Designing a minibinder for an Enterobacteriaceae DUF4376 domain-containing protein

The starting design is a 64-residue helical minibinder that sits against a helical surface of its target, a DUF4376 domain-containing protein from Enterobacteriaceae.

Target: MQGQAAGKYIEHRKDGPVLVDYPDQSPEEARTRKHDEINAWRNDQENANYTFPFNNHNWDYGKATQERLTMSVVMAKQNRLPEGFIWTDADNNDVPMTAGELLNLSDAIDQVMFTKGLQIHLRQRTMKEDVDKLTEVQAILDYGVGWPDGK

Starting design: SRLSPEDQRMLREIMQAAPVNPDVAERLAERGEEDPARARQLLEAIAEEDPVLAERIRRFLARL

Predicted complex (target, then binder):
């Protein structure tokens, strides 16, 4: 994202770099480029870390957390979780956990992961539909990508 | 008490229709198959987010 504004690219000139519009751009080409911007936004959201409250703690969730949880959940299901097992919350508190408590946390994490993924998907679809309705190149280039609350 | 095999299939079909991480969707479907109250809670949360799936979900929940 850095180094390029939406619908523009860096051109090197004798007085230094300048942001310029893509030359000879049709509305169709502008829409395609805006869709690519929306896809990049979606990928950033899908790879981000988030937090949520559960059982009086804030917990991290996201793809990295799911990867770290996988083996511990397997161990918990087999009643092989080590004695004194701890999971660290989003505020850096080490929280002692039983197998049952870990499985409940994992289930809660799966639920917030699913809901977040659905929200991201529906938002990217809405933005693409909005862009597809625009007929003028400048309107397409000016379309803001992100959450409706200015994210 | 587990969901019936037909209701398990319908739950999986709804979860597969959602455009989210398939591994997460599969784990949640498995939990719902084992626990119908959990399945209802999950489906209600999805219906709150996705109006298209909400109609399918309401029809499914009316069967339960």
């Amino acid at each position: 994202m850095q180094g390029q504004a939406a619908g523009k690219y860096i051109e090197h000139r004798k007085d230094g770099p300048v942001l310029v519009d893509y030359p000879d751009q049709s509305p169709e080409e502008a829409r395609t480029r805006k869709h690519d911007e929306i896809n990049a936004w979606r990928n950033d959201q899908e790879n981000a870390n988030y937090t949520f409250p559960f059982n009086n703690h804030n917990w991290d969730y996201g793809k990295a957390t799911q990867e770290r949880l996988t083996m511990s959940v397997v161990m918990a299901k087999q009643n092989r979780l080590p004695e004194g097992f701890i999971w660290t919350d989003a505020d850096n508190n080490d929280v002692p956990m039983t197998a049952g408590e870990l499985l409940n946390l994992s289930d809660a994490i799966d639920q917030v992961m699913f809901t977040k993924g659905l929200q991201i998907h529906l938002r990217q679809r809405t933005m693409k539909e909005d862009v597809d309705k625009l007929t003028e190149v400048q309107a397409i280039l000016d379309y803001g990508v992100g959450w409706p609350d200015g994210k | 008490s587990r969901l019936s095999p037909e209701d398990q299939r319908m739950l999986r079909e709804i979860m597969q229709a959602a455009p989210v991480n398939p591994d997460v969707a599969e784990r949640l479907a498995e939990r719902g198959e084992e626990d119908p109250a959990r399945a209802r809670q999950l489906l209600e949360a999805i219906a709150e987010e996705d109006p298209v799936l909400a109609e399918r979900i309401r029809r499914f929940l009316a069967r339960l």

The binder's Met15, Ala18, Val20, Val24, Ala25, Leu28 and Ile46 gather around the target's Phe114. To one side, binder Pro19, Glu49 and Asp50 meet the target's stretch from Leu118 to Leu122. To the other, binder Arg27 forms a salt bridge with target Asp110, while Arg31 and Arg38 pair with target Asp107.

All structures and effects here are computed, and none has been confirmed by experiment. Each round applies one or more swaps to the working design, meaning the best binder so far.

1. What verdict would you give Val20 to Thr, Val24 to Ile and Glu49 to Tyr together? Unfavourable; predicted binding falls sharply. Both valines originally touch target Phe114, and Glu49 hydrogen-bonds to target Gln119. The variant cannot be placed reliably on the target, so its contacts are unknown, and this round alone cannot single out a cause.

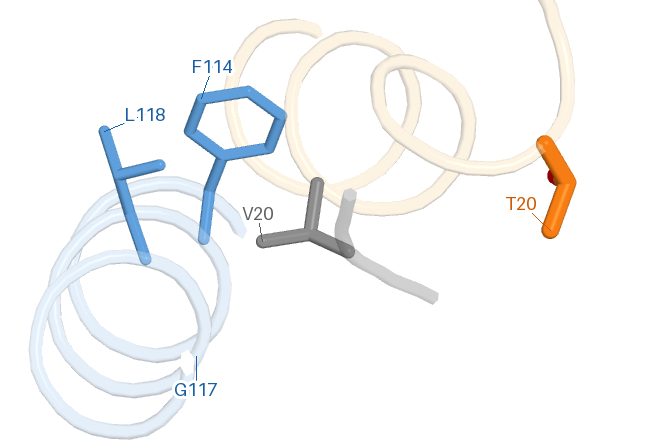
Val20 to Thr, overlaid on the earlier pose, with the old side chain gray, the new one orange and target Phe114, Gly117 and Leu118 blue. The close-ups each come from a single predicted structure, whose polar contacts are dashed; some don't hold up in repeat predictions, and the text doesn't count them.

2. Is the variant with only Val20 to Thr predicted to be the better binder? No, predicted far worse, with no dependable pose. Val20 sits in a loop against target Phe114, Gly117 and Leu118. Threonine keeps the shape but trades a methyl for a hydroxyl, which is probably costly to bury on this greasy patch. This swap alone could account for round 1.

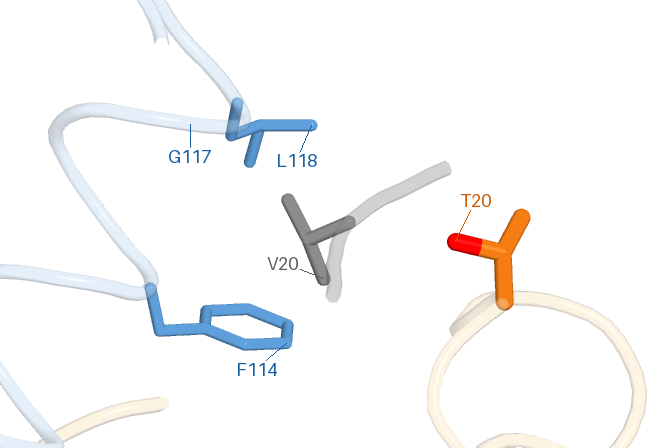
Val20 to Thr, overlaid on the earlier pose beside target Phe114, Gly117 and Leu118.

3. True or false: Val24 to Lys, Arg38 to Glu and Glu49 to His would boost affinity? False; predicted affinity drops steeply, and the binder's placement becomes uncertain. Lysine puts a charge where valine met target Met113 and Phe114, while Glu38 could repel target Asp107. Either may hurt, and the histidine's effect cannot be separated from theirs.

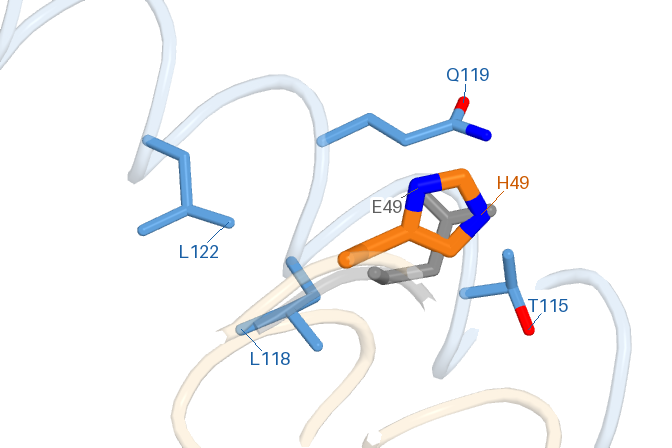
Glu49 to His, overlaid on the earlier pose near target Thr115, Leu118, Gln119 and Leu122.

4. Would you rate Val24 to Ile, Ile46 to Val and Glu49 to Tyr as positive, negative or null for affinity? Positive, with a large predicted gain, and this becomes the working design. Ile24 keeps valine's contacts and also reaches target Gln66. In helix 3, Val46 stays on target Phe114, and Tyr49 preserves the contact with target Leu118 and the hydrogen bond to Gln119. Binder Ala18 loses touch with Phe114. An uncharged ring may suit Leu118 better than a carboxylate, but no swap is isolated here.

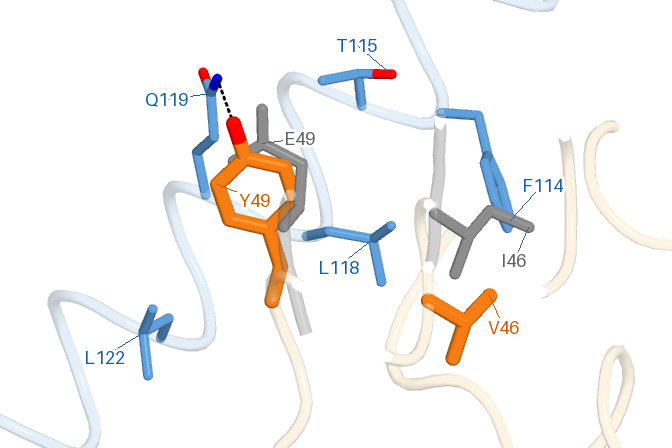
Glu49 to Tyr and Ile46 to Val, with target Phe114, Thr115, Leu118, Gln119 and Leu122.

5. Is there any binding benefit from Ser1 to Met, Val20 to Thr and Leu42 to Ile? None. The set is a severe predicted liability and yields no trustworthy pose. In the working design, Ser1 has no lasting target contact, while Val20 and Leu42 both touch target Phe114. Thr20 is the likeliest cause, given round 2.

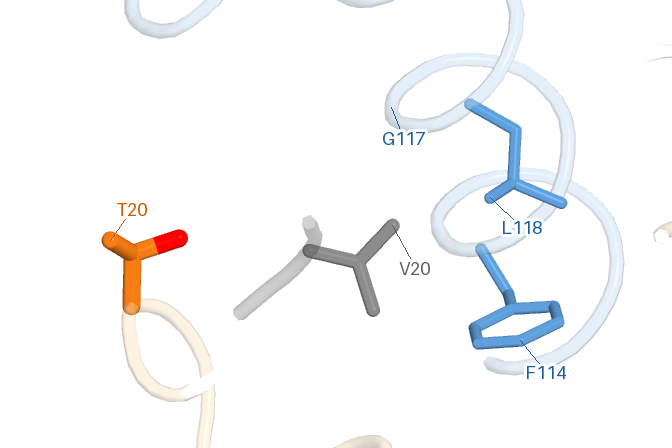
Val20 to Thr, superimposed on the earlier pose with target Phe114, Gly117 and Leu118.

6. What is the expected outcome of Ile24 to Gly, Tyr49 to Ile and Pro51 to Glu? Greatly diminished predicted binding, with the new contacts unresolved. Glycine removes a packing side chain and may loosen helix 2. Isoleucine's side chain cannot hydrogen-bond to target Gln119, and glutamate brings charge where proline lay against target Leu122. Any of these could contribute.

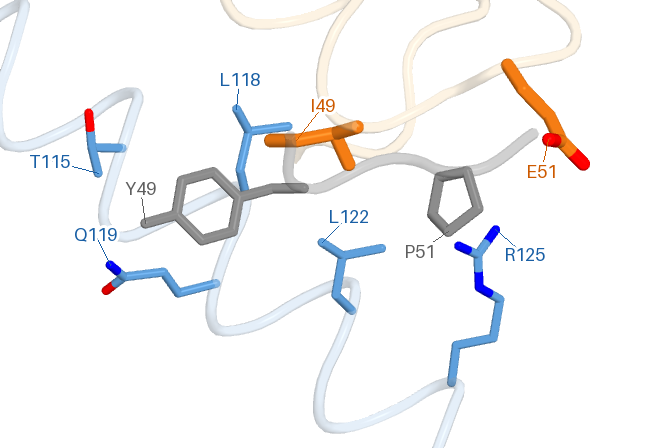
Tyr49 to Ile and Pro51 to Glu, with target Leu118, Gln119, Leu122 and Arg125.

7. What verdict would you give Arg38 to Glu, Tyr49 to Gln and Arg56 to Met? Unfavourable; modelled binding goes far down, and no clear pose emerges. Arg56 has no regular target partner, while Tyr49 lies on target Leu118 and Gln119. As in round 3, reversing the charge opposite target Asp107 is a plausible but unproven cause.

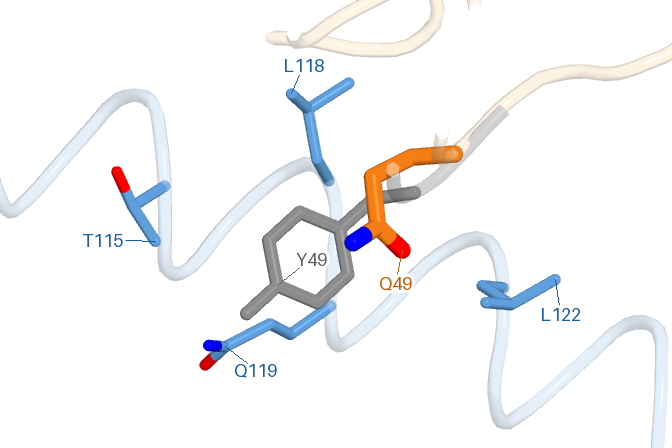
Tyr49 to Gln, with target Thr115, Leu118, Gln119 and Leu122.

8. Is the Ile57 to Ala variant predicted to be the better binder? Yes, predicted better, and Ala57 joins the working design. Neither side chain at this helix 4 position holds a target contact. Elsewhere, binder Ala18 returns to target Phe114 and Tyr49 gains target Thr115. The effect seems indirect, perhaps because a smaller residue lets the binder's helices settle differently.

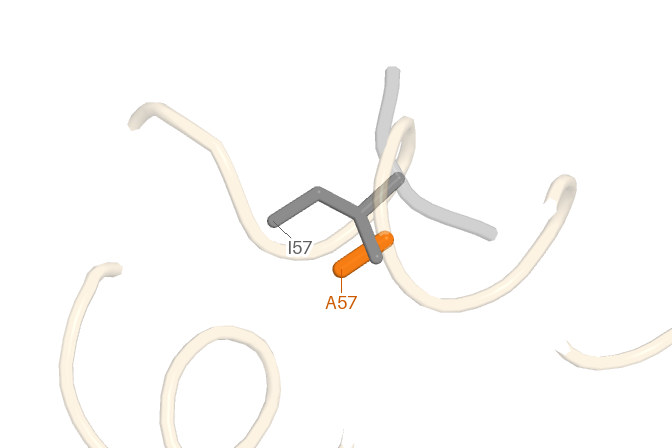
Ile57 to Ala, with no target residue near enough to draw.

9. True or false: Ala45 to Pro would boost affinity? False; predicted affinity stays about level, so Ala45 remains. In helix 3, alanine only grazes target Phe114, Thr115 and Leu118, whereas proline rests against Thr115. Binder Arg31 gains contact with target Asp107 and a salt bridge to Asp110, but binder Leu42 leaves Phe114. These changes may cancel out.

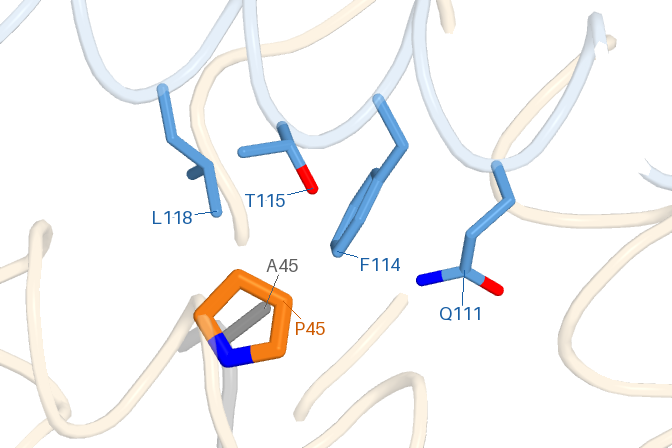
Ala45 to Pro, with target Gln111, Phe114, Thr115 and Leu118.

10. How would you rate Ile24 to Asn, Ala45 to Phe and Pro51 to Tyr for affinity: positive, negative or null? Strongly negative in the prediction, which offers no reliable placement. Ile24 currently meets target Gln66, Asp110 and Met113, and polar asparagine may fill that space poorly. The new rings could also crowd the target near Thr115 and Leu122.

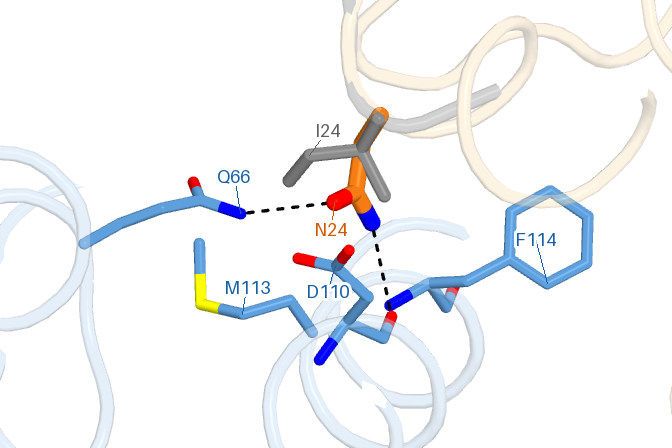
Ile24 to Asn, with target Gln66, Asp110, Met113 and Phe114.

11. Does Arg31 to Met bring any binding benefit? None. It is a major predicted liability and leaves the pose in doubt. By now Arg31, in helix 2, only brushes target Asp107, so direct contacts do not explain the loss. Its positive charge may matter near the target's acidic patch even without a steady salt bridge.

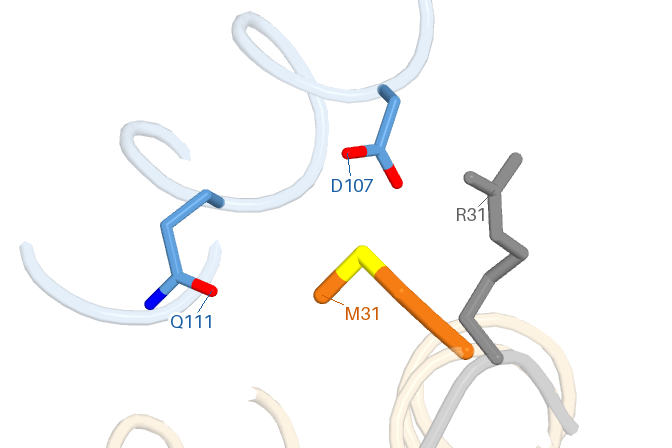
Arg31 to Met, overlaid on the earlier pose near target Asp107 and Gln111.

12. What is the expected outcome of Leu28 to Phe, Tyr49 to Met and Asp50 to Lys? Much weaker predicted binding, without a settled pose. Leu28 fits against target Asp110, Gln111 and Phe114, where a ring may be too bulky. Methionine gives up tyrosine's hydroxyl, and lysine reverses a loop charge that only skims target Leu118. Their shares of the loss are unknown.

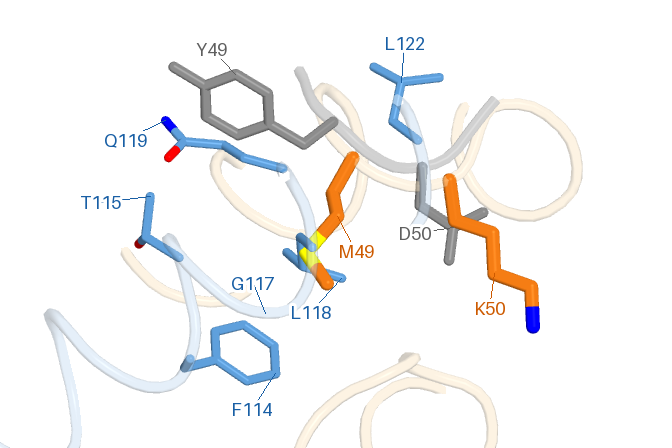
Tyr49 to Met and Asp50 to Lys, overlaid on the earlier pose near target Thr115, Leu118, Gln119 and Leu122.

13. What verdict would you give Arg31 to Trp? Unfavourable; computed binding falls a long way, and the new contacts cannot be read. Both a flexible neutral side chain and a large aromatic one now fare badly beside target Asp107. That fits a role for arginine's charge, or a preference for a polar residue here.

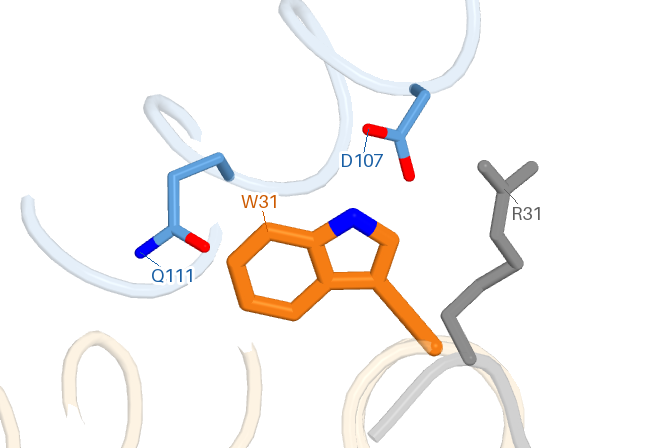
Arg31 to Trp, overlaid on the earlier pose near target Asp107 and Gln111.

14. Is the variant with Ile24 to Val, Val46 to Ile and Tyr49 to Gln predicted to be the better binder? No, predicted comparable, and the working design stands. Val24 trades target Gln66 for Phe114, Ile46 stays on Phe114, and Gln49 keeps only target Leu118. Binder Arg31 engages target Asp107 and Asp110, while binder Ala18 leaves Phe114. Tyrosine's ring and hydrogen bond thus look dispensable in this combination. Round 4 may have gained partly by removing Glu49's charge, though Ala57 complicates the comparison.

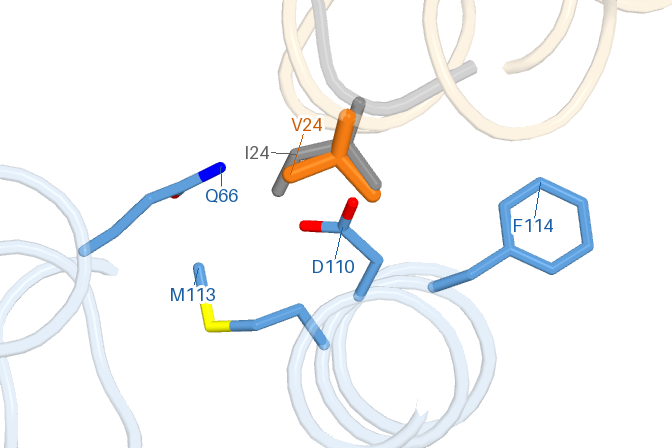
Ile24 to Val, with target Gln66, Asp110, Met113 and Phe114.

15. True or false: Arg27 to His, Arg38 to Lys and Val46 to Tyr would boost affinity? False; modelled affinity drops heavily. His27 makes a hydrogen bond to target Asp110 in place of the salt bridge, while Lys38 keeps the bridge to Asp107. Tyr46 meets target Leu118 instead of Phe114. Binder Asp50 gains a salt bridge to target Arg125, and Leu28 loses target Gln111. Weaker charge pairing and excess bulk at position 46 are both plausible causes.

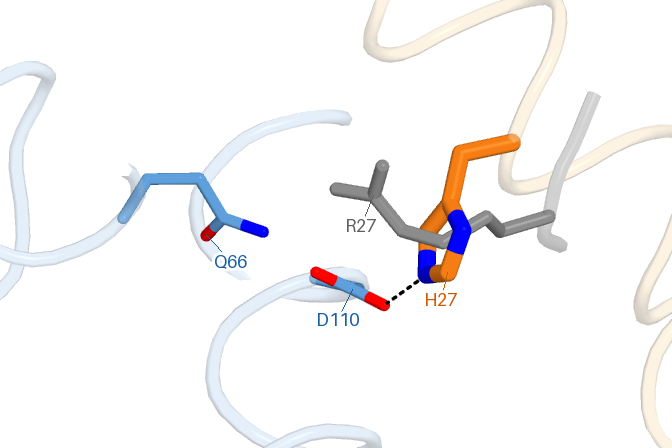
Arg27 to His, with target Gln66 and Asp110.

16. Is Leu28 to Phe alone positive, negative or null for affinity? Negative, by a wide predicted margin, with no convincing pose. Leucine reaches from helix 2 to target Asp110, Gln111 and Phe114, a space that probably cannot take a rigid ring. This swap could be enough to explain round 12.

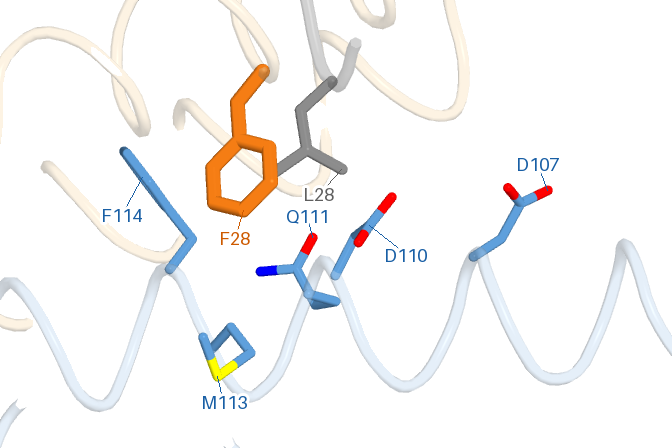
Leu28 to Phe, with target Asp107, Asp110, Gln111, Met113 and Phe114.

17. Is there any binding benefit from Met15 to Ala, Arg31 to His and Arg38 to Tyr? None. Together they are a large predicted liability, and the pose is uncertain. Alanine shortens a side chain that reached target Phe114, and the other swaps remove positive charge near target Asp107. Packing and electrostatic attraction may both suffer.

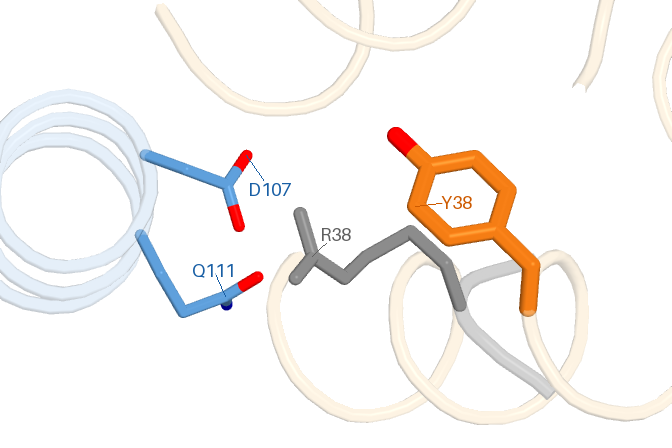
Arg38 to Tyr, overlaid on the earlier pose near target Asp107 and Gln111.

18. What is the expected outcome of Arg27 to Gly? Diminished predicted binding. Arginine forms a salt bridge with target Asp110, whereas glycine makes no lasting target contact. Losing that pair probably explains the decline, although glycine may also make helix 2 less stable.

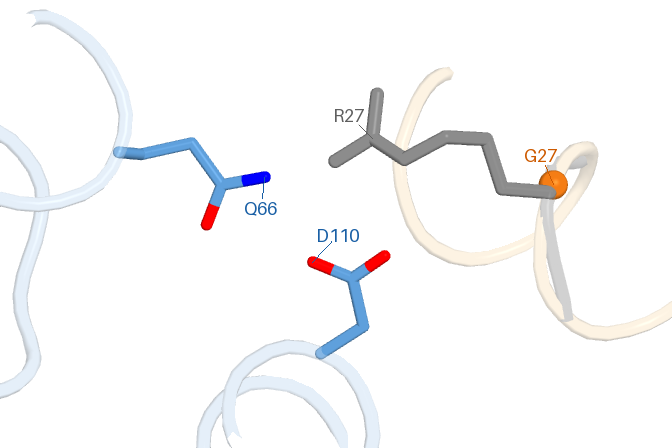
Arg27 to Gly, with target Gln66 and Asp110.

19. What verdict would you give Met15 to Trp? Unfavourable; predicted binding is far weaker. Methionine extends from helix 1 to target Phe114, but tryptophan, despite its size, keeps no consistent target contact. A slim, flexible chain seems to fit where a broad ring cannot.

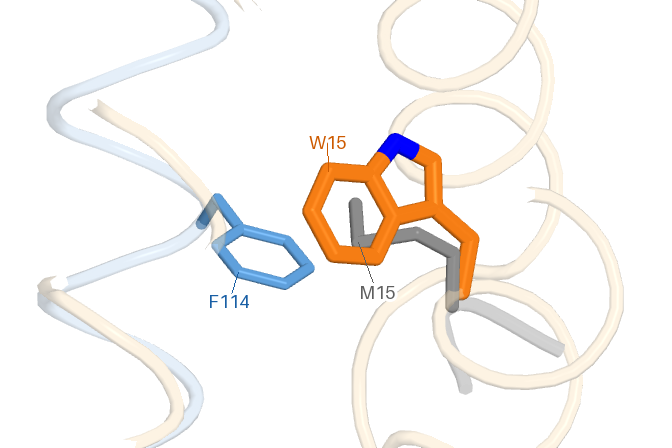
Met15 to Trp, with target Phe114.

The best design overall is the one from round 8, predicted to bind far better than the start. It carries Val24 to Ile, Ile46 to Val, Glu49 to Tyr and Ile57 to Ala, and its interface is modelled with confidence.

Final design: SRLSPEDQRMLREIMQAAPVNPDIAERLAERGEEDPARARQLLEAVAEYDPVLAERARRFLARL

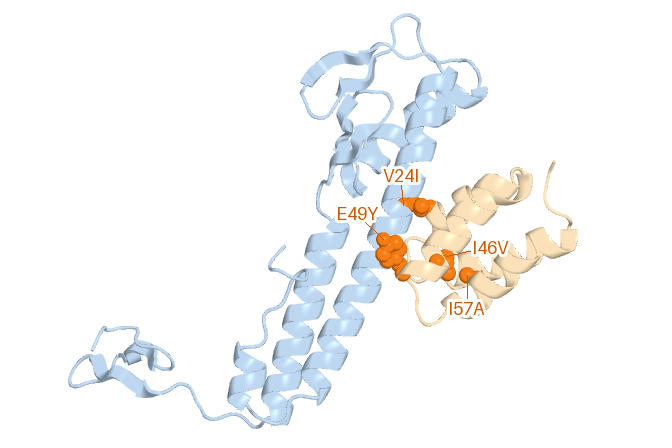
The final complex, with the target pale blue, the binder pale orange and side chains that differ from the start as orange spheres.

The predictions favour a snug, nonpolar pocket around target Phe114, built from binder Met15, Ala18, Val20, Leu28, Leu42 and Val46. Isoleucine at 24 with valine at 46 serves well, as does the reverse pairing alongside Gln49. Binder Pro19, Tyr49 and Pro51 extend the interface toward target Leu118, His121 and Leu122, and the best-rated designs have an uncharged tyrosine or glutamine at 49. Away from the interface, alanine is preferred to isoleucine at binder position 57.

Opposite target Asp107 and Asp110, the predictions favour keeping binder Arg27, Arg31 and Arg38, though Arg38 is only ever changed alongside other residues. They argue most directly against a hydroxyl at binder position 20, aromatic bulk at 15 or 28, and the loss of arginine at 27 or 31. Less certainly, the combined swaps warn against glycine or polar residues at 24, a negative charge at 38 and a large ring at 46.